The target was a YlbE-like protein from Bacillaceae, or possibly one domain of it.

Target sequence: MRKDVMEQLRTNKELIEFVRAQPHWYRKLSRDPRDIYSAQIAALHHFEKTIPHKVQKFSNNVQMASMMMHMFSSMNSQS

Starting antibody Fv (heavy chain H: and light chain L:, each numbered sequentially; target residues take no prefix): VH: EVQLVQSGPELKKPGASVKVSCKASGYNFTLHMINWVRQAPGQGLEWMGWILAFLDGSTYADDFKGRFVFSLDTSVSTAYLQISSLKAEDTAVYYCERDGGTDNWGQGTLVTVSS VL: DIQVTQSPSSLSASVGDRVTITCITSTDIDNDLNWYQQKPGKVPKLLISGASTLQPGVPSRFSGSGSGTDFTLTISSLQPEDVATYYCLQDESDPLTFGQGTKVEIK

A model of the two together, with the target as the first chain:
Amino acid sequence: MRKDVMEQLRTNKELIEFVRAQPHWYRKLSRDPRDIYSAQIAALHHFEKTIPHKVQKFSNNVQMASMMMHMFSSMNSQS
Amino acid sequence: EVQLVQSGPELKKPGASVKVSCKASGYNFTLHMINWVRQAPGQGLEWMGWILAFLDGSTYADDFKGRFVFSLDTSVSTAYLQISSLKAEDTAVYYCERDGGTDNWGQGTLVTVSS
Amino acid sequence: DIQVTQSPSSLSASVGDRVTITCITSTDIDNDLNWYQQKPGKVPKLLISGASTLQPGVPSRFSGSGSGTDFTLTISSLQPEDVATYYCLQDESDPLTFGQGTKVEIK
Repeated sequence: MRKDVMEQLRTNKELIEFVRAQPHWYRKLSRDPRDIYSAQIAALHHFEKTIPHKVQKFSNNVQMASMMMHMFSSMNSQS
Repeated sequence: EVQLVQSGPELKKPGASVKVSCKASGYNFTLHMINWVRQAPGQGLEWMGWILAFLDGSTYADDFKGRFVFSLDTSVSTAYLQISSLKAEDTAVYYCERDGGTDNWGQGTLVTVSS
Repeated sequence: DIQVTQSPSSLSASVGDRVTITCITSTDIDNDLNWYQQKPGKVPKLLISGASTLQPGVPSRFSGSGSGTDFTLTISSLQPEDVATYYCLQDESDPLTFGQGTKVEIK
């Protein structure tokens, strides 16, 4: 698992809760770190259906993680 | 190089217990799932579930909820499958596999249960 | 749970024949289907991941195709060393589900 994806899982409680509920996303992220974007979209949809009051908090955390991933991409072209 | 090395074959009587080990090397053990897969003689592959240290979690397929218990010892990078109250139908080869849907399999452990 | 129906259960073909094996899933799994080869007494070997990605060291006569619910493993020219049982595996969601297997034999 790529270090930046691991950091997102360690720091985004809503994302790790989603991955615990749908563990196949953990397998996808282990194989291809670019699946983090699809995982974030899937997590947003999951919270909209089940725990809608967490949607804003999750969206804020995704924006923070996207800024970090953009910074990594600017320093390193690897995904 | 990723390697999964399993414990040797077991011959047991009905009602006994068995503990199969799967020692991992070549990767960060705590960050990858260990899946368990069963294959009864002459039968197909059957997914049993997974265990993962990072999520502090495990999942069991419905047919394996009860007598089958997954555990980890992260200090020696080893996963365990324990089967209690063994039945003749538990006779199978048991595989550990990293992550699920990969090419990183243990060599298999034959567990034979006969009266 | 996602059901996986693999067909045929067995087949017999001549060396050089084109062989196809299919897996059909009960729901759309995008491309989250893998193909394994298992020879007697051996561990399963991954041939194809993600429906169509050939694994390193796998002969180019093997190919995978499909997405959604219908998937195919093709052996373009069957060789004697291809005698094995083949399994598909969906890894879209838990529980992971293997197909029932296809035993391939030489006539």

All structures and effects on binding were computed, not measured, and reflect how a structure predictor judged the interface.

Mutating H:glycine 101 to glutamate in CDR-H3 gave a predicted gain. The glycine had only grazed the target's Arg31. The glutamate lay against it and made a backbone-to-backbone hydrogen bond with Ser30, while H:Asp99 gained a salt bridge to Arg31 and contact with Arg27. H:Gly100 lost its backbone bond to Arg31, and H:Met33 lost contact with Pro23. An acidic loop probably suited this arginine-rich patch, and the variant became the working design.

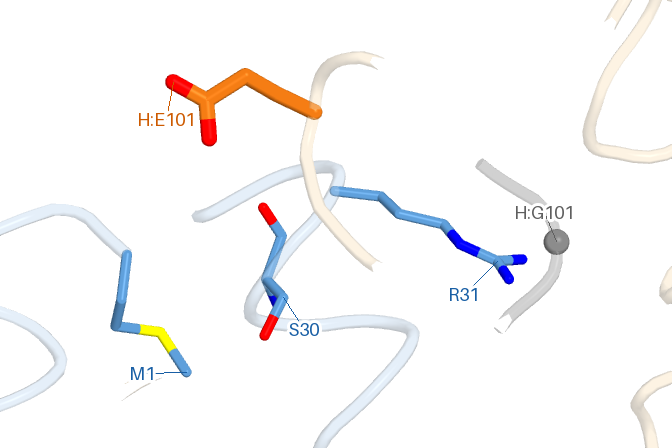
H:glycine 101 to glutamate near Ser30 and Arg31, with the old residue in gray (overlaid on the new pose), the new one in orange and target residues in blue. These views use one predicted model apiece and draw its polar contacts as dashes; a bond that most other predictions lack is treated as absent in the text.

Changing L:glutamate 92 to leucine in CDR-L3 was predicted to improve binding. Both residues hydrogen-bonded to His24 through the backbone, but leucine also rested against the histidine. Either that contact or the removal of an acid with no salt-bridge partner could have helped. The mutation was carried forward.

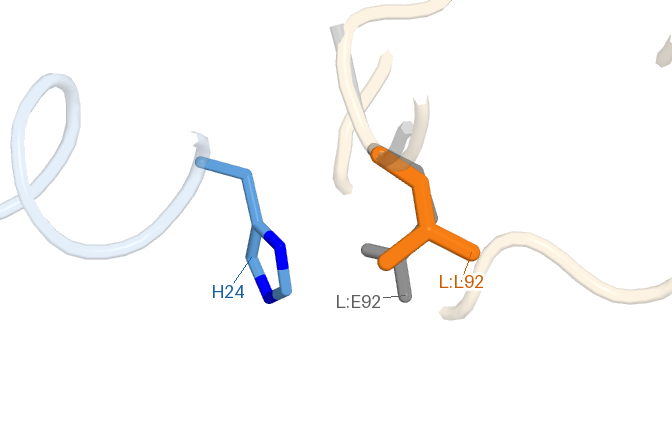
L:glutamate 92 to leucine beside His24.

With H:glycine 100 to arginine in CDR-H3, the predicted loss was large. Glycine had brushed Ser30 and Arg31, and arginine only skimmed Arg31. Although H:Leu55 picked up Val19, hydrogen bonds disappeared between H:Glu101 and Ser30, H:His32 and Met1, and L:Asp91 and Arg27. A bulky positive side chain beside the target's own arginine probably unsettled the loop and its neighbours. Glycine stayed.

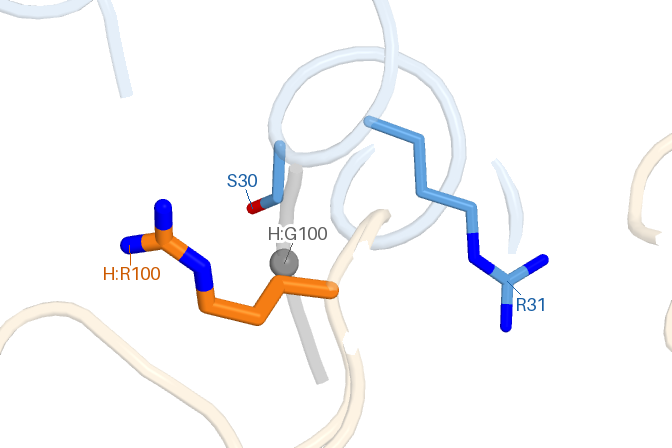
H:glycine 100 to arginine near Ser30 and Arg31.

The variant with H:leucine 55 to isoleucine in CDR-H2 underperformed in silico. Isoleucine kept the backbone hydrogen bond to Arg20 and the contact with Tyr26, but leaned on Arg20 in place of Ile16, while H:Met33 regained Pro23. Branching closer to the backbone may have fitted this helical surface less well, though the contacts gave no clear explanation. Leucine was retained.

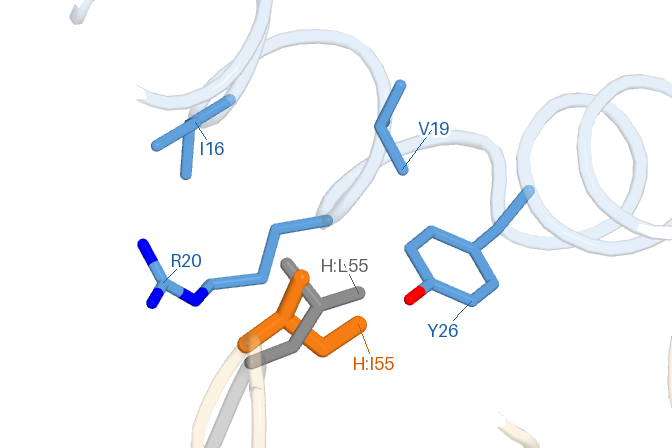
H:leucine 55 to isoleucine among Ile16, Val19, Arg20 and Tyr26.

Next door, H:phenylalanine 54 to tyrosine left predicted binding about the same. Phenylalanine had nestled among Met6, Leu9, Arg10 and Tyr26. Tyrosine kept Met6 and Tyr26 and exchanged the other two for Ile16. This mostly hydrophobic patch seemed to accept either ring, and the working design kept phenylalanine.

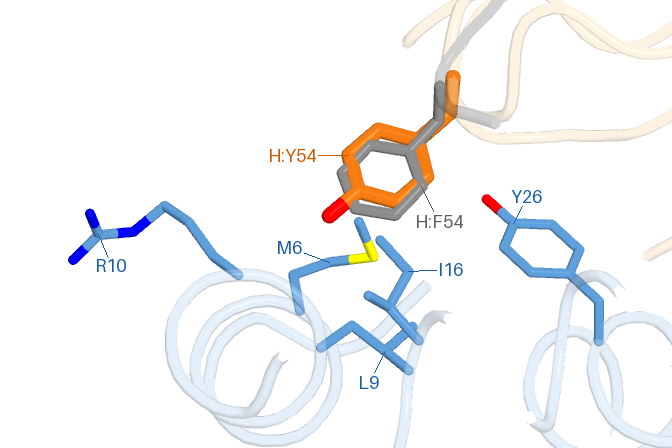
H:phenylalanine 54 to tyrosine among Met6, Leu9, Arg10, Ile16 and Tyr26.

At the same position, H:phenylalanine 54 to isoleucine was expected to hurt. Isoleucine reached only Met6 and Tyr26, although H:Met33 again touched Pro23. Tyrosine had also given up Leu9 and Arg10 without penalty, so what mattered was probably a broad aromatic side chain covering enough of the patch. The mutation was dropped.

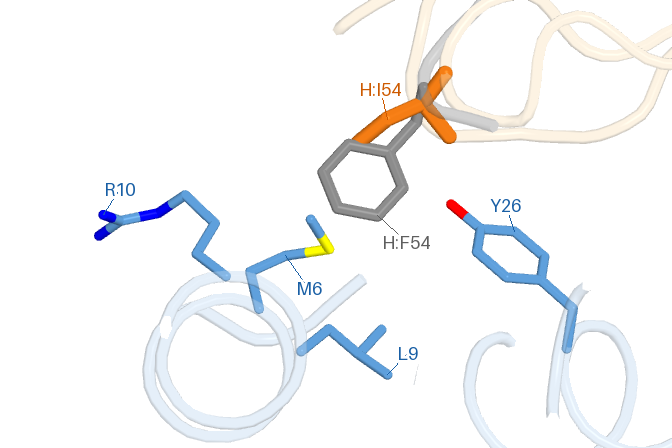
H:phenylalanine 54 to isoleucine with Met6, Leu9, Arg10 and Tyr26.

In CDR-H1, H:leucine 31 to tryptophan outperformed the working design in silico. Leucine had touched Met6 and made a backbone hydrogen bond to Tyr26. Tryptophan preserved both and extended to Met1 and Lys3, and neighbouring H:His32 also settled against Met1. The larger ring plausibly buried more of the target's N-terminal methionines and the nonpolar stem of the lysine. It joined the working design.

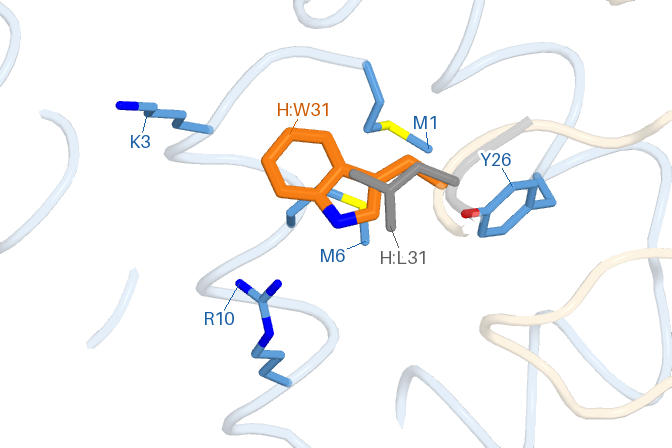
H:leucine 31 to tryptophan with Met1, Lys3, Met6, Arg10 and Tyr26.

The framework mutation L:serine 49 to tyrosine was predicted to be neutral. Serine had made no consistent contact with the target, whereas tyrosine lay against Arg31. Aromatic rings often pair well with arginine, but this one was already held by H:Asp99 and L:Asp91, so another partner may have added little. Serine remained.

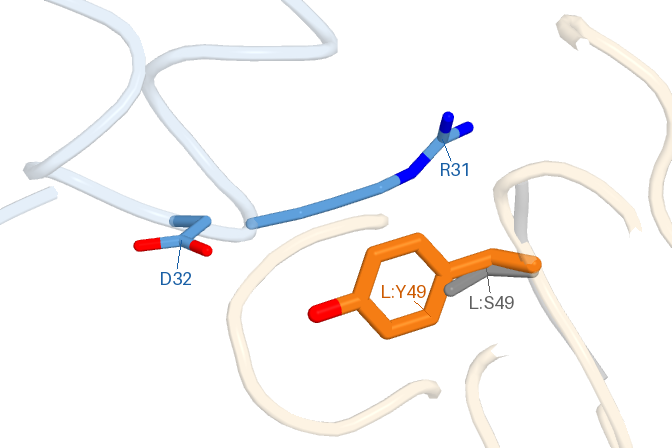
L:serine 49 to tyrosine near the target's Arg31 and Asp32.

Swapping L:aspartate 32 to glutamine in CDR-L1 made little predicted difference. The salt bridge to Lys28 became a hydrogen bond to the same residue. A neutral polar partner appeared sufficient for this lysine, but offered no advantage, and the aspartate was kept.

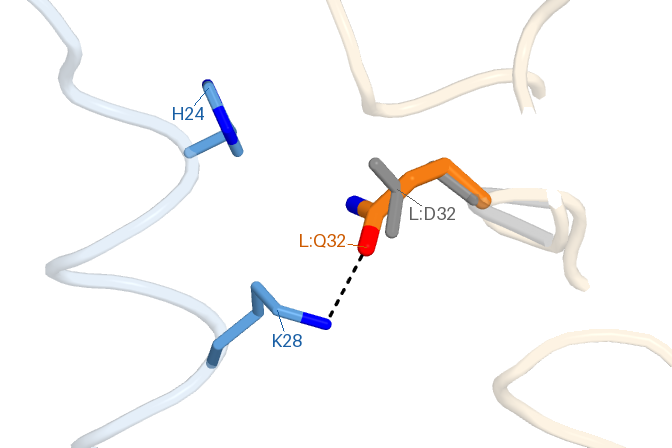
L:aspartate 32 to glutamine near His24 and Lys28.

Back in CDR-L3, L:leucine 92 to methionine performed on a par with the working design in silico. The backbone hydrogen bond to His24 survived, but leucine's close fit against the histidine did not. That fit therefore seemed to contribute little. Leucine stayed in place.

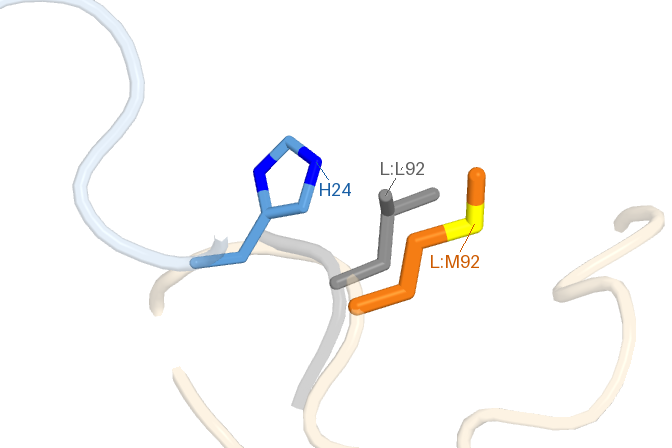
L:leucine 92 to methionine beside His24.

Mutating L:serine 49 to threonine was expected neither to help nor to hurt. Threonine just grazed Arg31, where serine had had no lasting contact. Together with the tyrosine result, this suggested a tolerant framework position at the rim of the interface. The variant was not adopted.

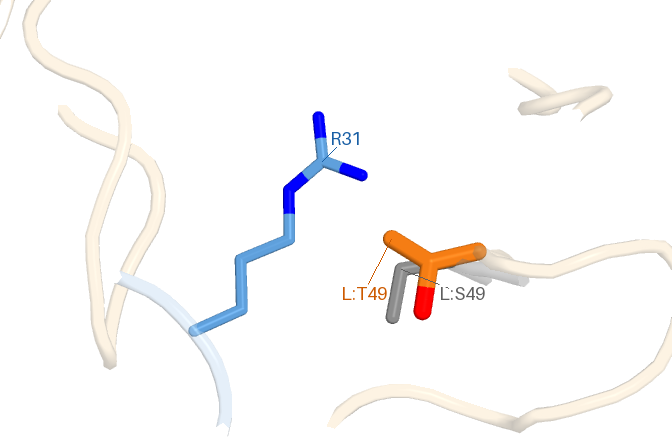
L:serine 49 to threonine near Arg31.

For L:leucine 96 to glycine in CDR-L3, predicted binding was essentially unchanged. Removing the side chain removed its contact with Arg27. Meanwhile, L:Asp91 formed a salt bridge to that arginine, H:Asp99 moved against Arg31, and H:Met33 reached Pro23. These adjustments may have offset the missing leucine. The working design was left as it was.

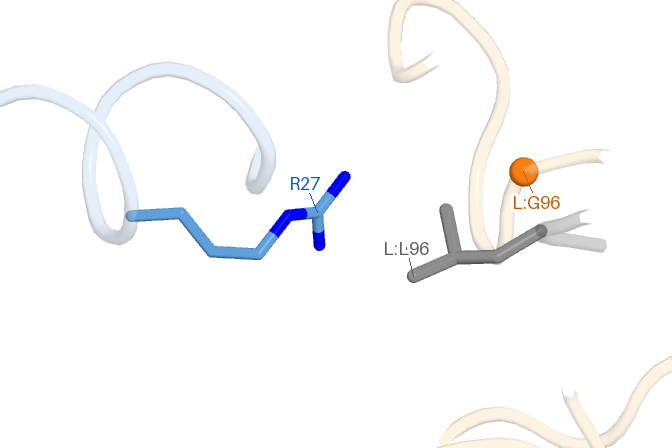
L:leucine 96 to glycine beside Arg27.

Changing H:methionine 33 to tryptophan in CDR-H1 was predicted to impair binding severely. Methionine had lain against Tyr26 and Arg27. Tryptophan touched Pro23 and Arg27 but lost Tyr26, while L:Asp91 pressed closer to Arg27. The modest contact changes did not fully explain so large an effect, but a rigid double ring may have been too bulky for this central position. Methionine was retained.

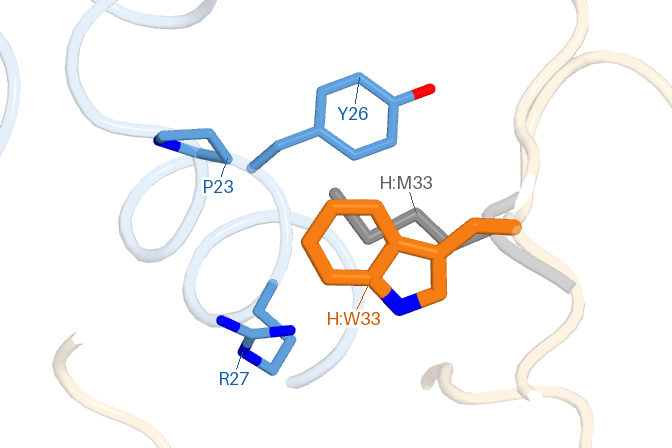
H:methionine 33 to tryptophan with Pro23, Tyr26 and Arg27.

The mutation L:leucine 92 to lysine had no clear effect on predicted binding. Like methionine, lysine kept only the backbone hydrogen bond to His24. Since even a positive side chain was tolerated, the earlier gain here probably owed more to removing glutamate than to adding a hydrophobic contact. Leucine was kept.

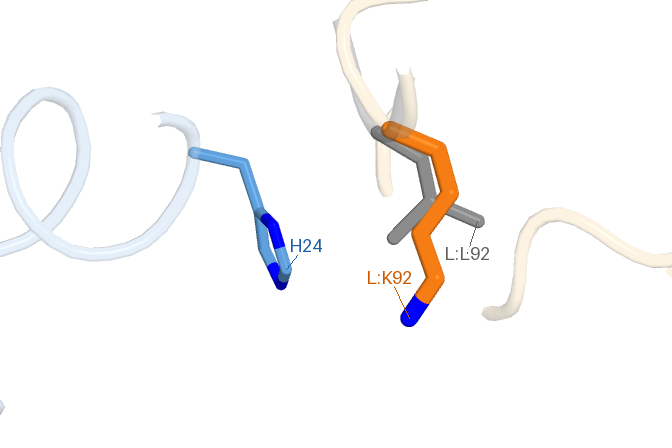
L:leucine 92 to lysine beside His24.

One residue along CDR-L3, L:aspartate 91 to threonine was about level with the working design in silico. Threonine maintained the backbone hydrogen bond to Arg27 but gave up the salt bridge to Arg31, which now touched L:Ser49. The charge seemed dispensable, perhaps because H:Asp99 still paired with Arg31. Aspartate remained.

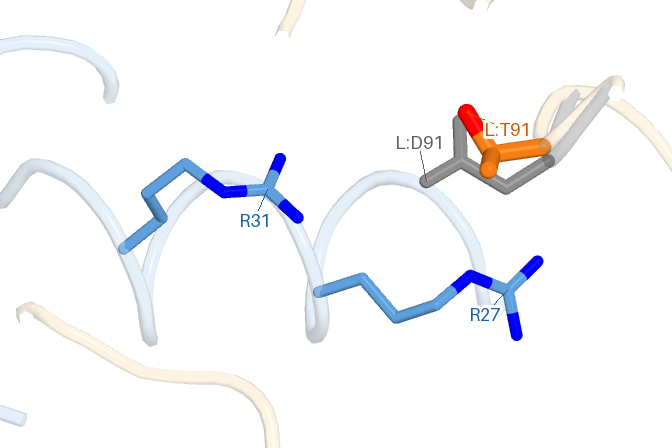
L:aspartate 91 to threonine with Arg27 and Arg31.

Mutating L:aspartate 91 to phenylalanine brought a large predicted loss. The ring lay against Arg27 and Arg31, replacing both the backbone hydrogen bond and the salt bridge. L:Leu92 also lost its bond and side-chain contact with His24, and new contacts from H:Met33 to Pro23 and H:Glu101 to Arg31 did not compensate. Because threonine had shed the charge harmlessly, the likelier cause was bulk that displaced CDR-L3. The mutation was discarded.

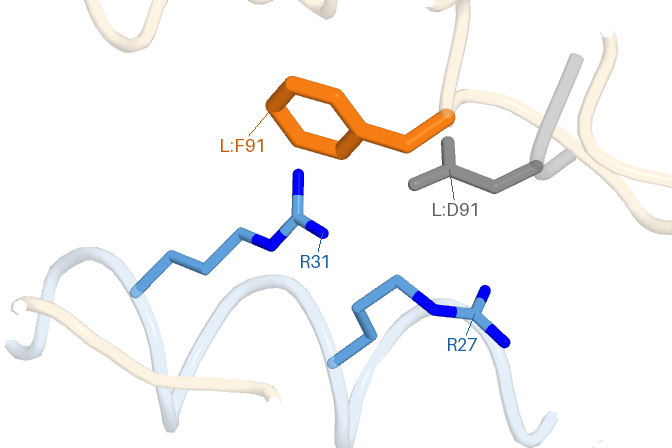
L:aspartate 91 to phenylalanine with Arg27 and Arg31.

The best design overall combined H:glycine 101 to glutamate, L:glutamate 92 to leucine and H:leucine 31 to tryptophan. It showed a large predicted gain over the start, although its modelled interface was only moderately confident.

Final sequence: VH: EVQLVQSGPELKKPGASVKVSCKASGYNFTWHMINWVRQAPGQGLEWMGWILAFLDGSTYADDFKGRFVFSLDTSVSTAYLQISSLKAEDTAVYYCERDGETDNWGQGTLVTVSS VL: DIQVTQSPSSLSASVGDRVTITCITSTDIDNDLNWYQQKPGKVPKLLISGASTLQPGVPSRFSGSGSGTDFTLTISSLQPEDVATYYCLQDLSDPLTFGQGTKVEIK

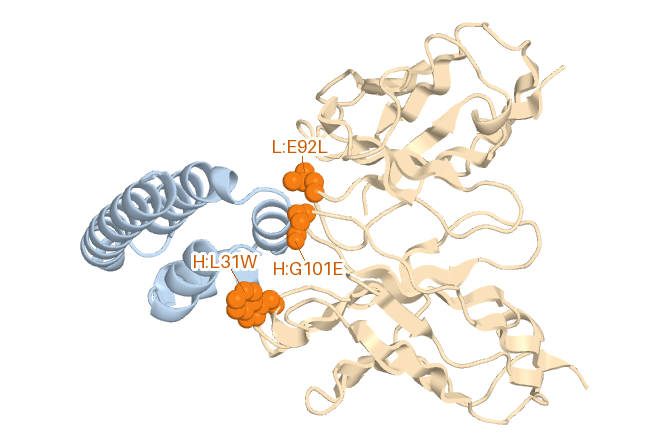
The whole final complex, with the target in pale blue, the binder in pale orange and the side chains that differ from the start as orange spheres.

On this mostly helical site, the predictions favored large aromatics over the target's N-terminal face: tryptophan at H:31 against Met1, Lys3 and Met6, and phenylalanine or tyrosine at H:54 against Met6 and Tyr26. Around Tyr26, they preferred methionine to tryptophan at H:33 and leucine to isoleucine at H:55. H:Leu52 on Tyr26 and H:Trp50 on Pro23 completed this surface but were never varied.

For the basic stretch of Arg27, Lys28 and Arg31, the predictions favored acidic or polar partners: glutamate at H:101, a small residue such as aspartate or threonine at L:91, and aspartate or glutamine at L:32. The salt bridges from H:Asp99 to Arg31 and L:Asp94 to Arg27 went untested. L:92 bound His24 through its backbone and accepted leucine, methionine or lysine, while L:49 and L:96 tolerated the changes tried.

The predictions argued against glutamate at L:92 and isoleucine at H:54 or H:55. Above all, they disfavored added bulk where space appeared tight: arginine in place of H:Gly100, tryptophan at H:33 and phenylalanine at L:91.